# Minibinder mutations against a Brachyspira pilosicoli lipoprotein

The target was a lipoprotein from Brachyspira pilosicoli, or possibly one domain of it.

Target sequence: MRKCNFLYFIFFIFLSCTSPYTDKNNNNIEKDNSELTLKERAGKYLGTDLGNPNASIRLDITEQGNINITLSIKDNIGIRTVTSDIDVSNKINDKILDLDIDALFYDPTDLYAPRKCKVTFKFISIQKVSISFTYRDHFYGTILEKE

Starting binder sequence: MSEEEKKKKKKKKERKKKAKKAFKAFSERYEKLKKKKDDDDDDDDDDEEEEEKLAKEFADMMVEIYREEE

This is the structural model for those sequences.
């Protein structure tokens, strides 16, 4: 069992809560990342691939359980946009740290689209998620930050 | 800029540098996987499983890099 809030907090609360660093001082309710549902992670996230600075990745998670992944690659002719929409409404109320999905990637310039891709998300915090996958013979990976 | 803001920026740069280094290692592993499967296509699911494993290991490493605040 992971850190259990009740048991180890018998000396609790009033010491831990008043601690530190209240630097964040305010009204933020700091829910443990492991307690967040996918619904609570809804939002828009953006990052740049760690290997290709011309590849940006946008993630949009809706409160209804739709995930959109947009990979935008800049080349010498323009910007090529590859998209995937995935329905995860059956998981929207689950507490999720890791999410592995099968995605279909659509690219209007690709004769073999859609391409099936296994995409890995790992939520680091309410503000950050790791995304990684292989697509068309390239490994993509980065940290996406919530807008 | 305060001293505390300078420390935060330095730490952020160090984490990003670690993440890029890790990415390079994982990207090299992927290139080796591609070379192995060039000639034939194992109908075996092993290739897809190895690529999935690579993505998951990368994600674990990103969590470690960004969680080491202790």
């Amino acid at each position: 069992m992971r850190k259990c809030n009740f048991l180890y907090f018998i000396f609790f609360i009033f010491l831990s809560c008043t601690s530190p660093y209240t630097d964040k001082n305010n009204n933020n309710i700091e829910k443990d990342n492991s307690e967040l549902t996918l619904k609570e992670r809804a939002g828009k996230y953006l990052g740049t691939d760690l290997g290709n600075p011309n590849a940006s990745i946008r993630l949009d998670i809706t409160e209804q359980g739709n995930i959109n992944i947009t990979l935008s690659i800049k080349d010498n002719i323009g910007i090529r946009t590859v998209t995937s929409d995935i329905d995860v409404s059956n998981k929207i109320n689950d507490k999720i740290l890791d999410l592995d999905i099968d995605a279909l990637f659509y690219d209007p310039t690709d004769l073999y689209a859609p391409r099936k891709c296994k995409v890995t998300f790992k939520f680091i915090s309410i503000q950050k998620v790791s995304i990684s996958f292989t697509y068309r013979d390239h490994f993509y990976g980065t940290i996406l930050e919530k807008e | 800029m305060s001293e505390e803001e300078k420390k935060k920026k330095k730490k952020k740069k160090e984490r990003k540098k670690k993440a890029k280094k890790a990415f390079k290692a994982f990207s090299e592993r992927y290139e080796k996987l591609k070379k192995k499967k060039d000639d034939d296509d194992d109908d075996d699911d092993d290739d897809e499983e190895e690529e999935e494993k690579l993505a998951k290991e990368f994600a674990d490493m990103m969590v470690e890099i960004y969680r080491e605040e202790e």

Every structure and binding verdict here was a computed prediction, not a measurement.

## Mutant 1

Predicted binding verdict for p.Phe23Gln, p.Met62Phe and p.Tyr66Ile in the binder: greatly worsened against the starting design, the first reference. No reliable complex emerged. In helix 1, Phe23 had covered target Leu50, Gly51 and Phe139 to Gly141. In helix 2, Met62 and Tyr66 had both touched target Ile143. Disturbing so much hydrophobic contact at once probably explained the drop.

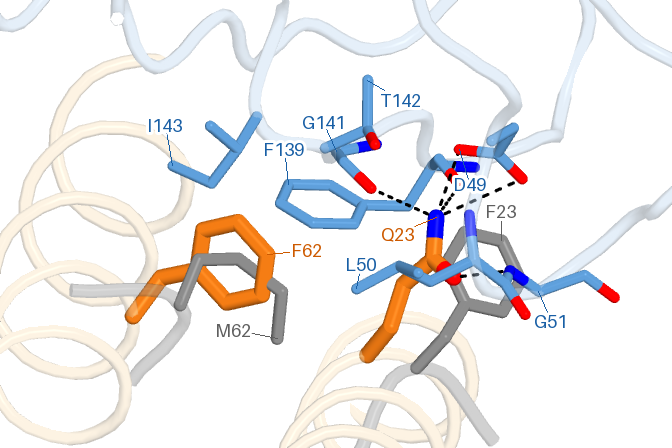
p.Phe23Gln and p.Met62Phe near target Leu50, Phe139 and Ile143, with old side chains gray, new ones orange and target residues blue. Each close-up shows one of several predicted models, with close polar atoms joined by dashes; the text follows the consensus of the predictions, so the two can differ.

## Mutant 2

The p.Glu4Ala, p.Lys34Gln and p.Tyr66His mutant was expected to bind far less avidly than the reference. Its placement was uncertain. Glu4 had made no lasting contact, but Lys34 had hydrogen-bonded to the backbone of target Asp137, and Tyr66 had rested against target Ile124, Lys128 and Ile143. Losing lysine's charge or tyrosine's larger ring could each have mattered.

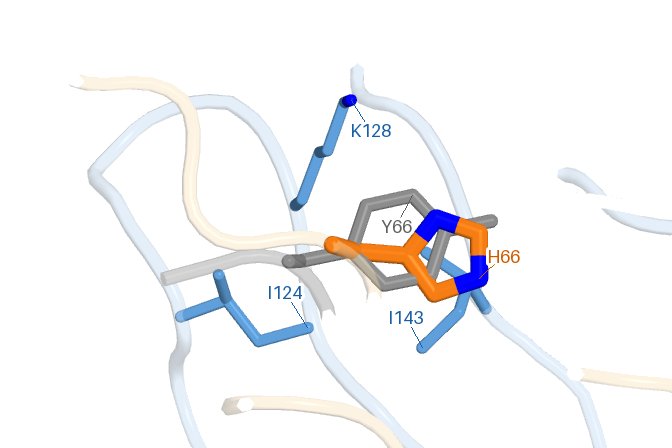
p.Tyr66His beside target Ile124, Lys128 and Ile143.

## Mutant 3

For p.Glu4Leu, p.Glu51Asp and p.Lys56Arg, the computed verdict was neutral. Leu4 stayed off the interface. In helix 2, Asp51 retained the hydrogen bond to target Thr134, and Arg56 retained the salt bridge to target Asp100. Both kept their charge, apparently enough to preserve their roles.

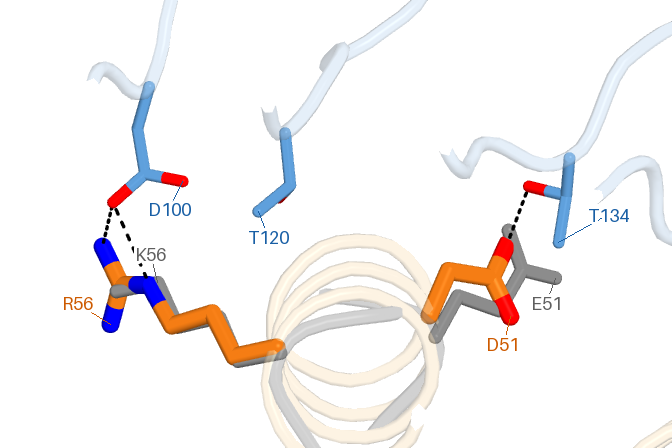
p.Lys56Arg and p.Glu51Asp with target Asp100, Thr120 and Thr134.

## Mutant 4

With p.Glu51Asp, p.Phe58Leu, p.Val63Ser and p.Tyr66Leu, predicted affinity fell sharply. The binder could not be placed with confidence. Phe58 had spanned target Leu50, Ser132, Phe139, Gly141 and Thr142, while Val63 had touched target Lys122. Since Asp51 had been tolerated before, the smaller side chains at 58, 63 and 66 were likelier causes.

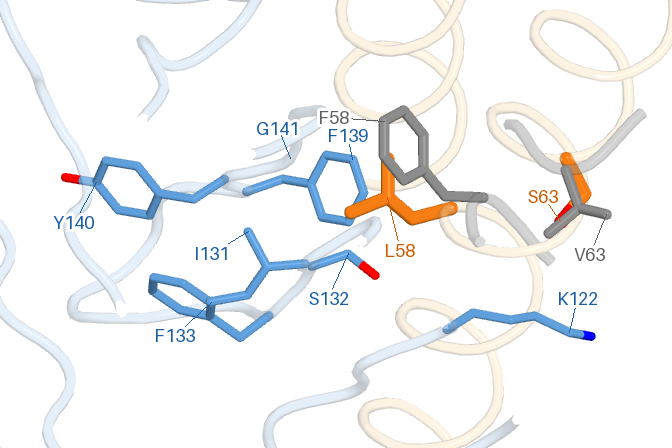
p.Phe58Leu and p.Val63Ser, overlaid on the reference pose, near target Lys122, Ser132 and Phe139.

## Mutant 5

Predicted binding verdict for p.Lys8Ser, p.Lys34Leu and p.Ala55Tyr: much worsened. No dependable binding mode was found. Lys8 had lacked a steady partner, whereas Ala55 in helix 2 had sat directly against target Ser132, where tyrosine may have been too bulky. Leucine also could not supply Lys34's side-chain hydrogen bond to target Asp137.

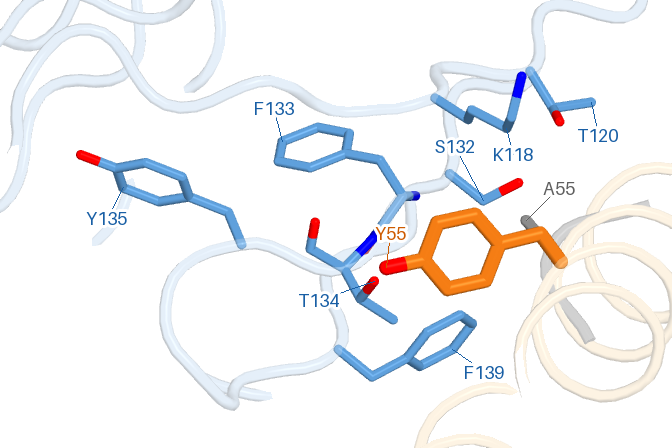
p.Ala55Tyr, overlaid on the reference pose, near target Lys118, Ser132 and Phe139.

## Mutant 6

The p.Lys11Arg, p.Lys34Arg and p.Ala55Leu mutant was expected to bind more avidly, and became the reference. Arg11 stayed clear of the target, and Arg34 preserved the hydrogen bond to target Asp137. Leu55 kept the backbone hydrogen bond to target Ser132 and additionally reached target Lys118, Phe133 and Phe139. Filling that space with a flexible hydrophobic side chain was a plausible, though not isolated, source of the gain. Elsewhere, Ala19 met target Leu50, and Glu52 formed a salt bridge with target Lys118.

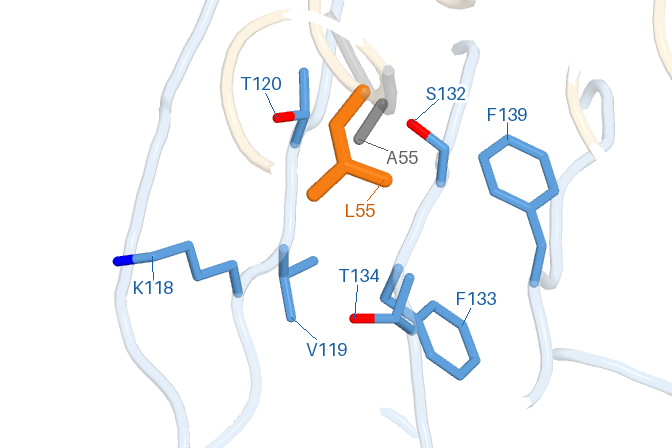
p.Ala55Leu among target Lys118, Ser132, Phe133 and Phe139.

## Mutant 7

For p.Ala19Ile, p.Tyr30Leu, p.Leu55Tyr and p.Lys56Leu, the computed verdict was strongly unfavorable. The modelled arrangement was unreliable. Tyr30 in helix 1 had lain across target Thr134 and Asp137 to Phe139, a patch leucine might cover poorly. Tyrosine at 55 was again suspect, but the mutant also added bulk beside target Leu50 and gave up the charge pairing with target Asp100.

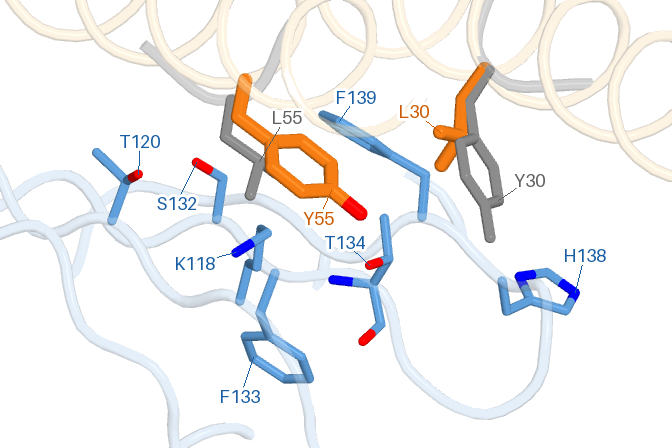
p.Leu55Tyr and p.Tyr30Leu, overlaid on the reference pose, near target Ser132, His138 and Phe139.

## Mutant 8

With p.Arg34His, p.Glu52Tyr and p.Met62His, predicted affinity fell steeply. No trustworthy complex was obtained. Histidine offered less reach and charge than Arg34 beside target Asp137, and put a polar ring where Met62 had met target Ser130 and Ile143. Tyr52 could not keep the salt bridge to target Lys118. Any of these could have contributed.

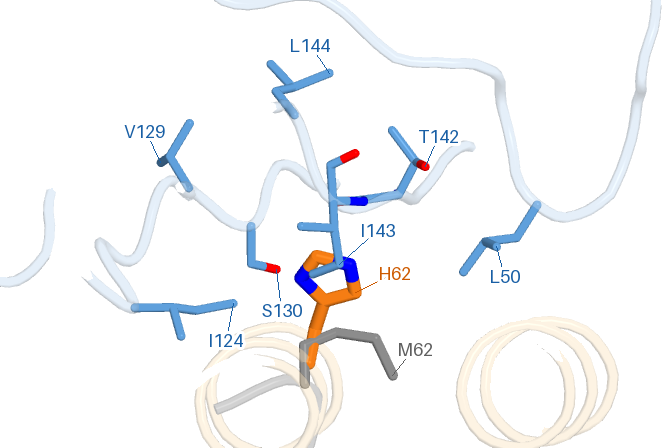
p.Met62His, overlaid on the reference pose, near target Leu50, Ser130 and Ile143.

## Mutant 9

Predicted binding verdict for p.Lys36Arg, p.Glu52Arg, p.Leu54Ile and p.Ala59Gly: improved, making this the new reference. Glu52 had paired with target Lys118 but lain near the like-charged target Asp102. Arg52 formed a salt bridge with that aspartate and hydrogen-bonded to the backbone of target Ile101 and Val119. Relieving the repulsion may have helped, though the mutations were not separated. Ile54 still touched target Phe139, Gly59 only grazed target Lys122 and Ser130, and Arg36 had no steady partner.

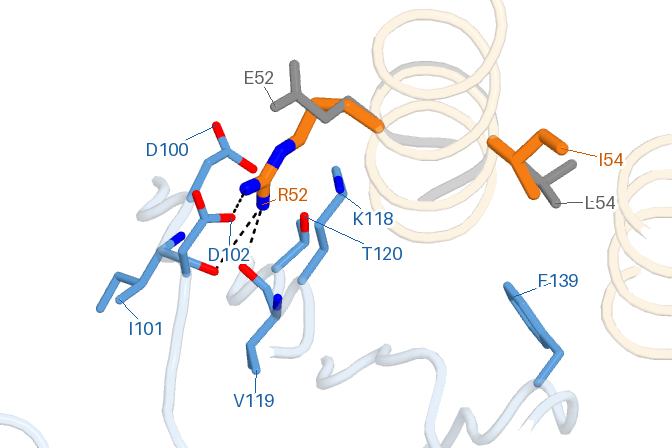
p.Glu52Arg and p.Leu54Ile with target Ile101, Asp102, Val119 and Phe139.

## Mutant 10

The p.Phe23His, p.Arg52Gln, p.Lys56Ser and p.Met62Leu mutant was expected to bind about as well as the reference, which stayed. His23 kept most of the ring contacts and hydrogen-bonded to target Asp49. Gln52 and Ser56 traded salt bridges for hydrogen bonds, the former to target Asp100 and Thr120, the latter to target Lys122. Leu62 retained methionine's contacts and added target Ser130. Arginine at 52 therefore seemed dispensable, at least in this combination.

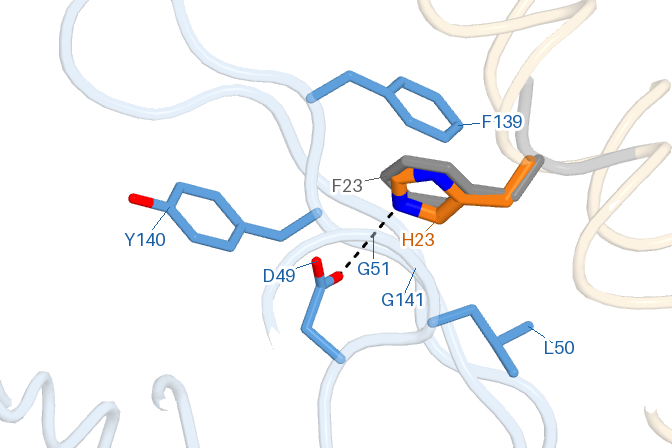
p.Phe23His near target Asp49, Leu50, Gly51 and Phe139.

## Mutant 11

For p.Ala19Gly, p.Asp47Leu and p.Met61Val, the computed verdict was neutral. Gly19 in helix 1 merely brushed target Leu50, suggesting that alanine's contact there had counted for little. Positions 47 and 61 in helix 2 engaged the target neither before nor after.

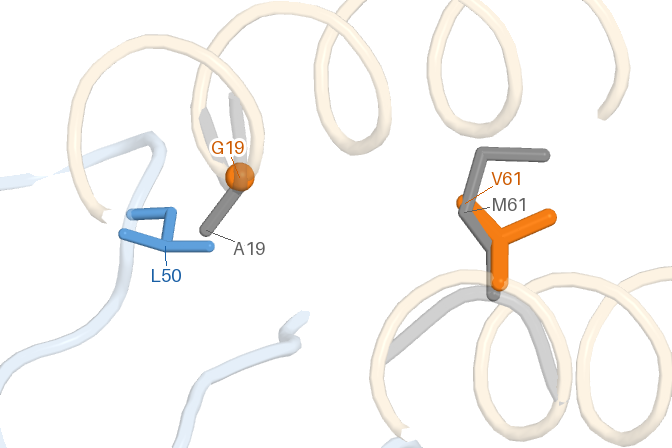
p.Ala19Gly and p.Met61Val with target Leu50, the reference overlaid on the mutant's pose.

## Mutant 12

With p.Phe23Trp, p.Leu55Phe, p.Phe58Tyr and p.Arg67Lys, predicted affinity fell. Trp23 gained a hydrogen bond to the backbone of target Phe139 but lost target Asp49 and Tyr140. Phe55 exchanged target Lys118 for Thr134 and lost the backbone hydrogen bond to target Ser132. Tyr58 kept the same partners, and position 67 still only skimmed target Ile124. Tyr30 also lost contact with target Asp137 and His138, so the larger side chains may together have shifted the fit.

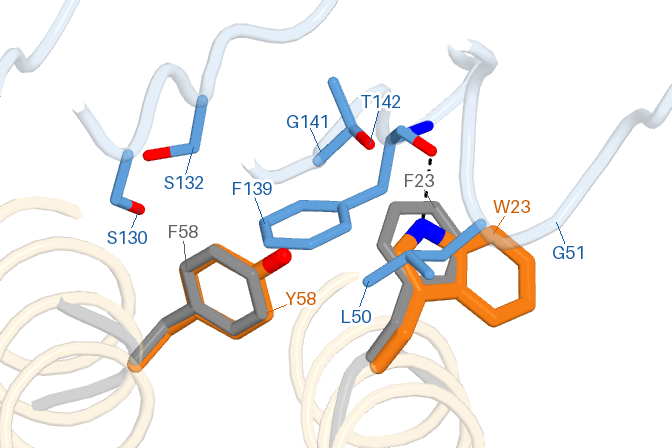
p.Phe23Trp and p.Phe58Tyr near target Leu50, Ser132 and Phe139, the reference overlaid on the mutant's pose.

## Mutant 13

Predicted binding verdict for p.Ala19Val, p.Tyr30Phe, p.Glu31Asp and p.Lys56Gln: steady. Phe30 kept all of tyrosine's partners, implying that the ring mattered more than the hydroxyl. Gln56 replaced the salt bridge to target Asp100 with a hydrogen bond, and Asp31 lost a marginal contact with target Asp137. Val19 additionally reached target Ile143, without evident net benefit.

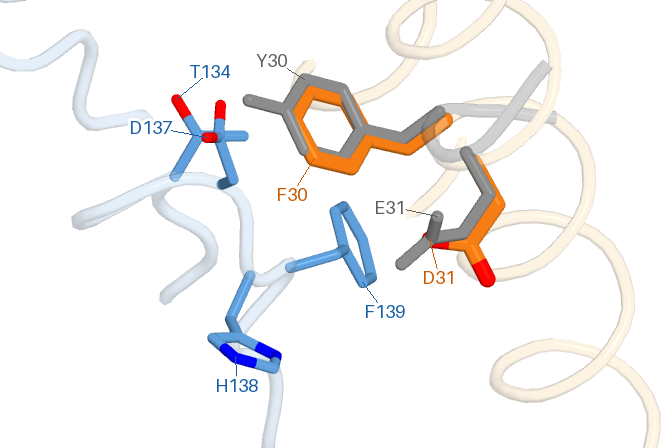
p.Tyr30Phe and p.Glu31Asp near target Thr134, Asp137, His138 and Phe139.

## Mutant 14

The p.Ala25Ile, p.Lys56Ser and p.Met62Leu mutant was expected to bind much as the reference did. Ile25 in helix 1 remained outside the interface, and Ser56 again switched from target Asp100 to Lys122. Leu62 contacted target Leu50, Ser130, Thr142 and Ile143, consistent with a site suited to flexible aliphatic side chains.

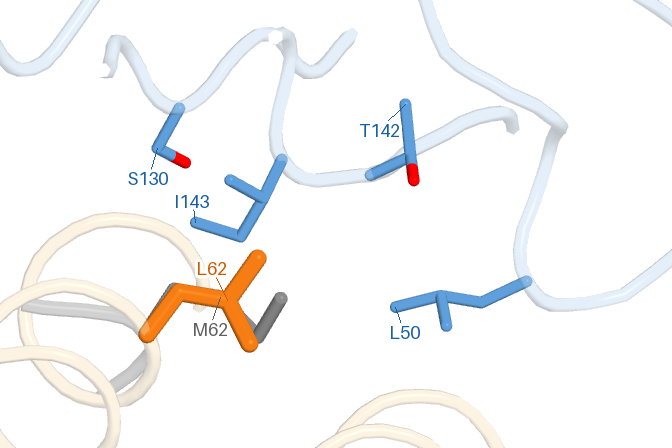
p.Met62Leu among target Leu50, Ser130, Thr142 and Ile143.

## Mutant 15

For p.Phe23His, p.Glu28Lys, p.Lys56Ser and p.Met62Leu, the computed verdict was neutral. His23 hydrogen-bonded to target Asp49 and the backbone of target Phe139, perhaps compensating for its less hydrophobic ring. The charge reversal at 28 in helix 1 produced no lasting contact. Ser56 and Leu62 behaved as before.

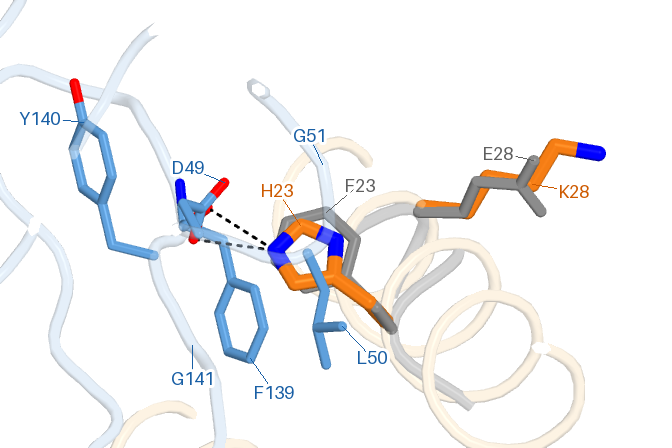
p.Phe23His and p.Glu28Lys, with target Asp49, Leu50 and Phe139.

## Mutant 16

With p.Arg34Lys, p.Asp41Lys and p.Lys56Ser, predicted affinity stayed about where it was. Lys34 kept arginine's contact with target Asp137 and hydrogen-bonded to its backbone. Lys41, in the loop, had no steady partner, and Ser56 again bonded to target Lys122. The apparent equivalence of lysine and arginine at 34 pointed further toward Leu55 as the source of mutant 6's gain.

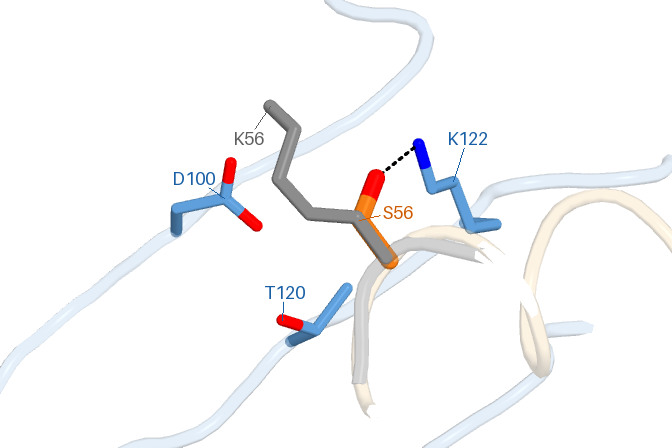
p.Lys56Ser near target Asp100, Thr120 and Lys122.

## Final design

Mutant 9 was the best overall, with a confidently modelled interface and better predicted binding than the start. It carried p.Lys11Arg, p.Lys34Arg, p.Lys36Arg, p.Glu52Arg, p.Leu54Ile, p.Ala55Leu and p.Ala59Gly.

Final binder sequence: MSEEEKKKKKRKKERKKKAKKAFKAFSERYEKLRKRKDDDDDDDDDDEEEERKILKEFGDMMVEIYREEE

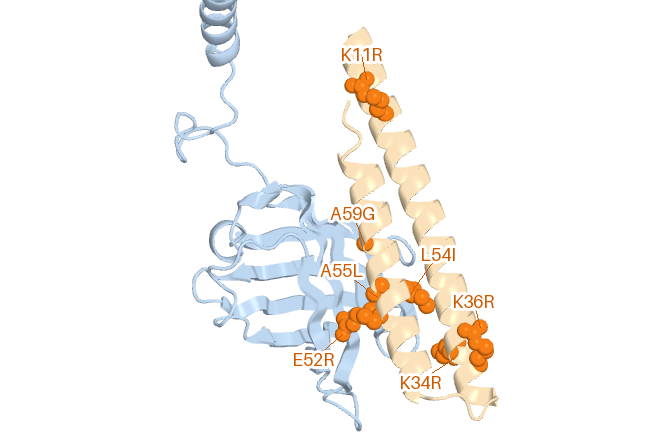
The final complex, with the target pale blue, the binder pale orange and side chains that differ from the start as orange spheres.

## What the predictions favored

The predictions favored hydrophobic coverage of the target strands around Phe139 and Ile143 and the adjacent Leu50 loop. On the binder, this meant phenylalanine or histidine at 23, tyrosine or phenylalanine at 30, leucine at 55, phenylalanine at 58, methionine or leucine at 62, and tyrosine at 66.

Among the binder's polar positions, they favored lysine or arginine at 34 beside target Asp137, and an acid at 51 beside target Thr134. Arginine or glutamine suited position 52, near target Asp100 and Asp102. Position 56 accepted lysine, arginine, glutamine or serine, and positions away from the interface tolerated varied changes.

Changes to avoid were aromatic residues at 55, rings at 62, glutamine at 23, leucine at 30 or 58, loss of the basic residue at 34, and replacement of Tyr66. Each appeared only in mutants with weaker predicted binding, but always alongside other mutations, so their individual costs remained inferences.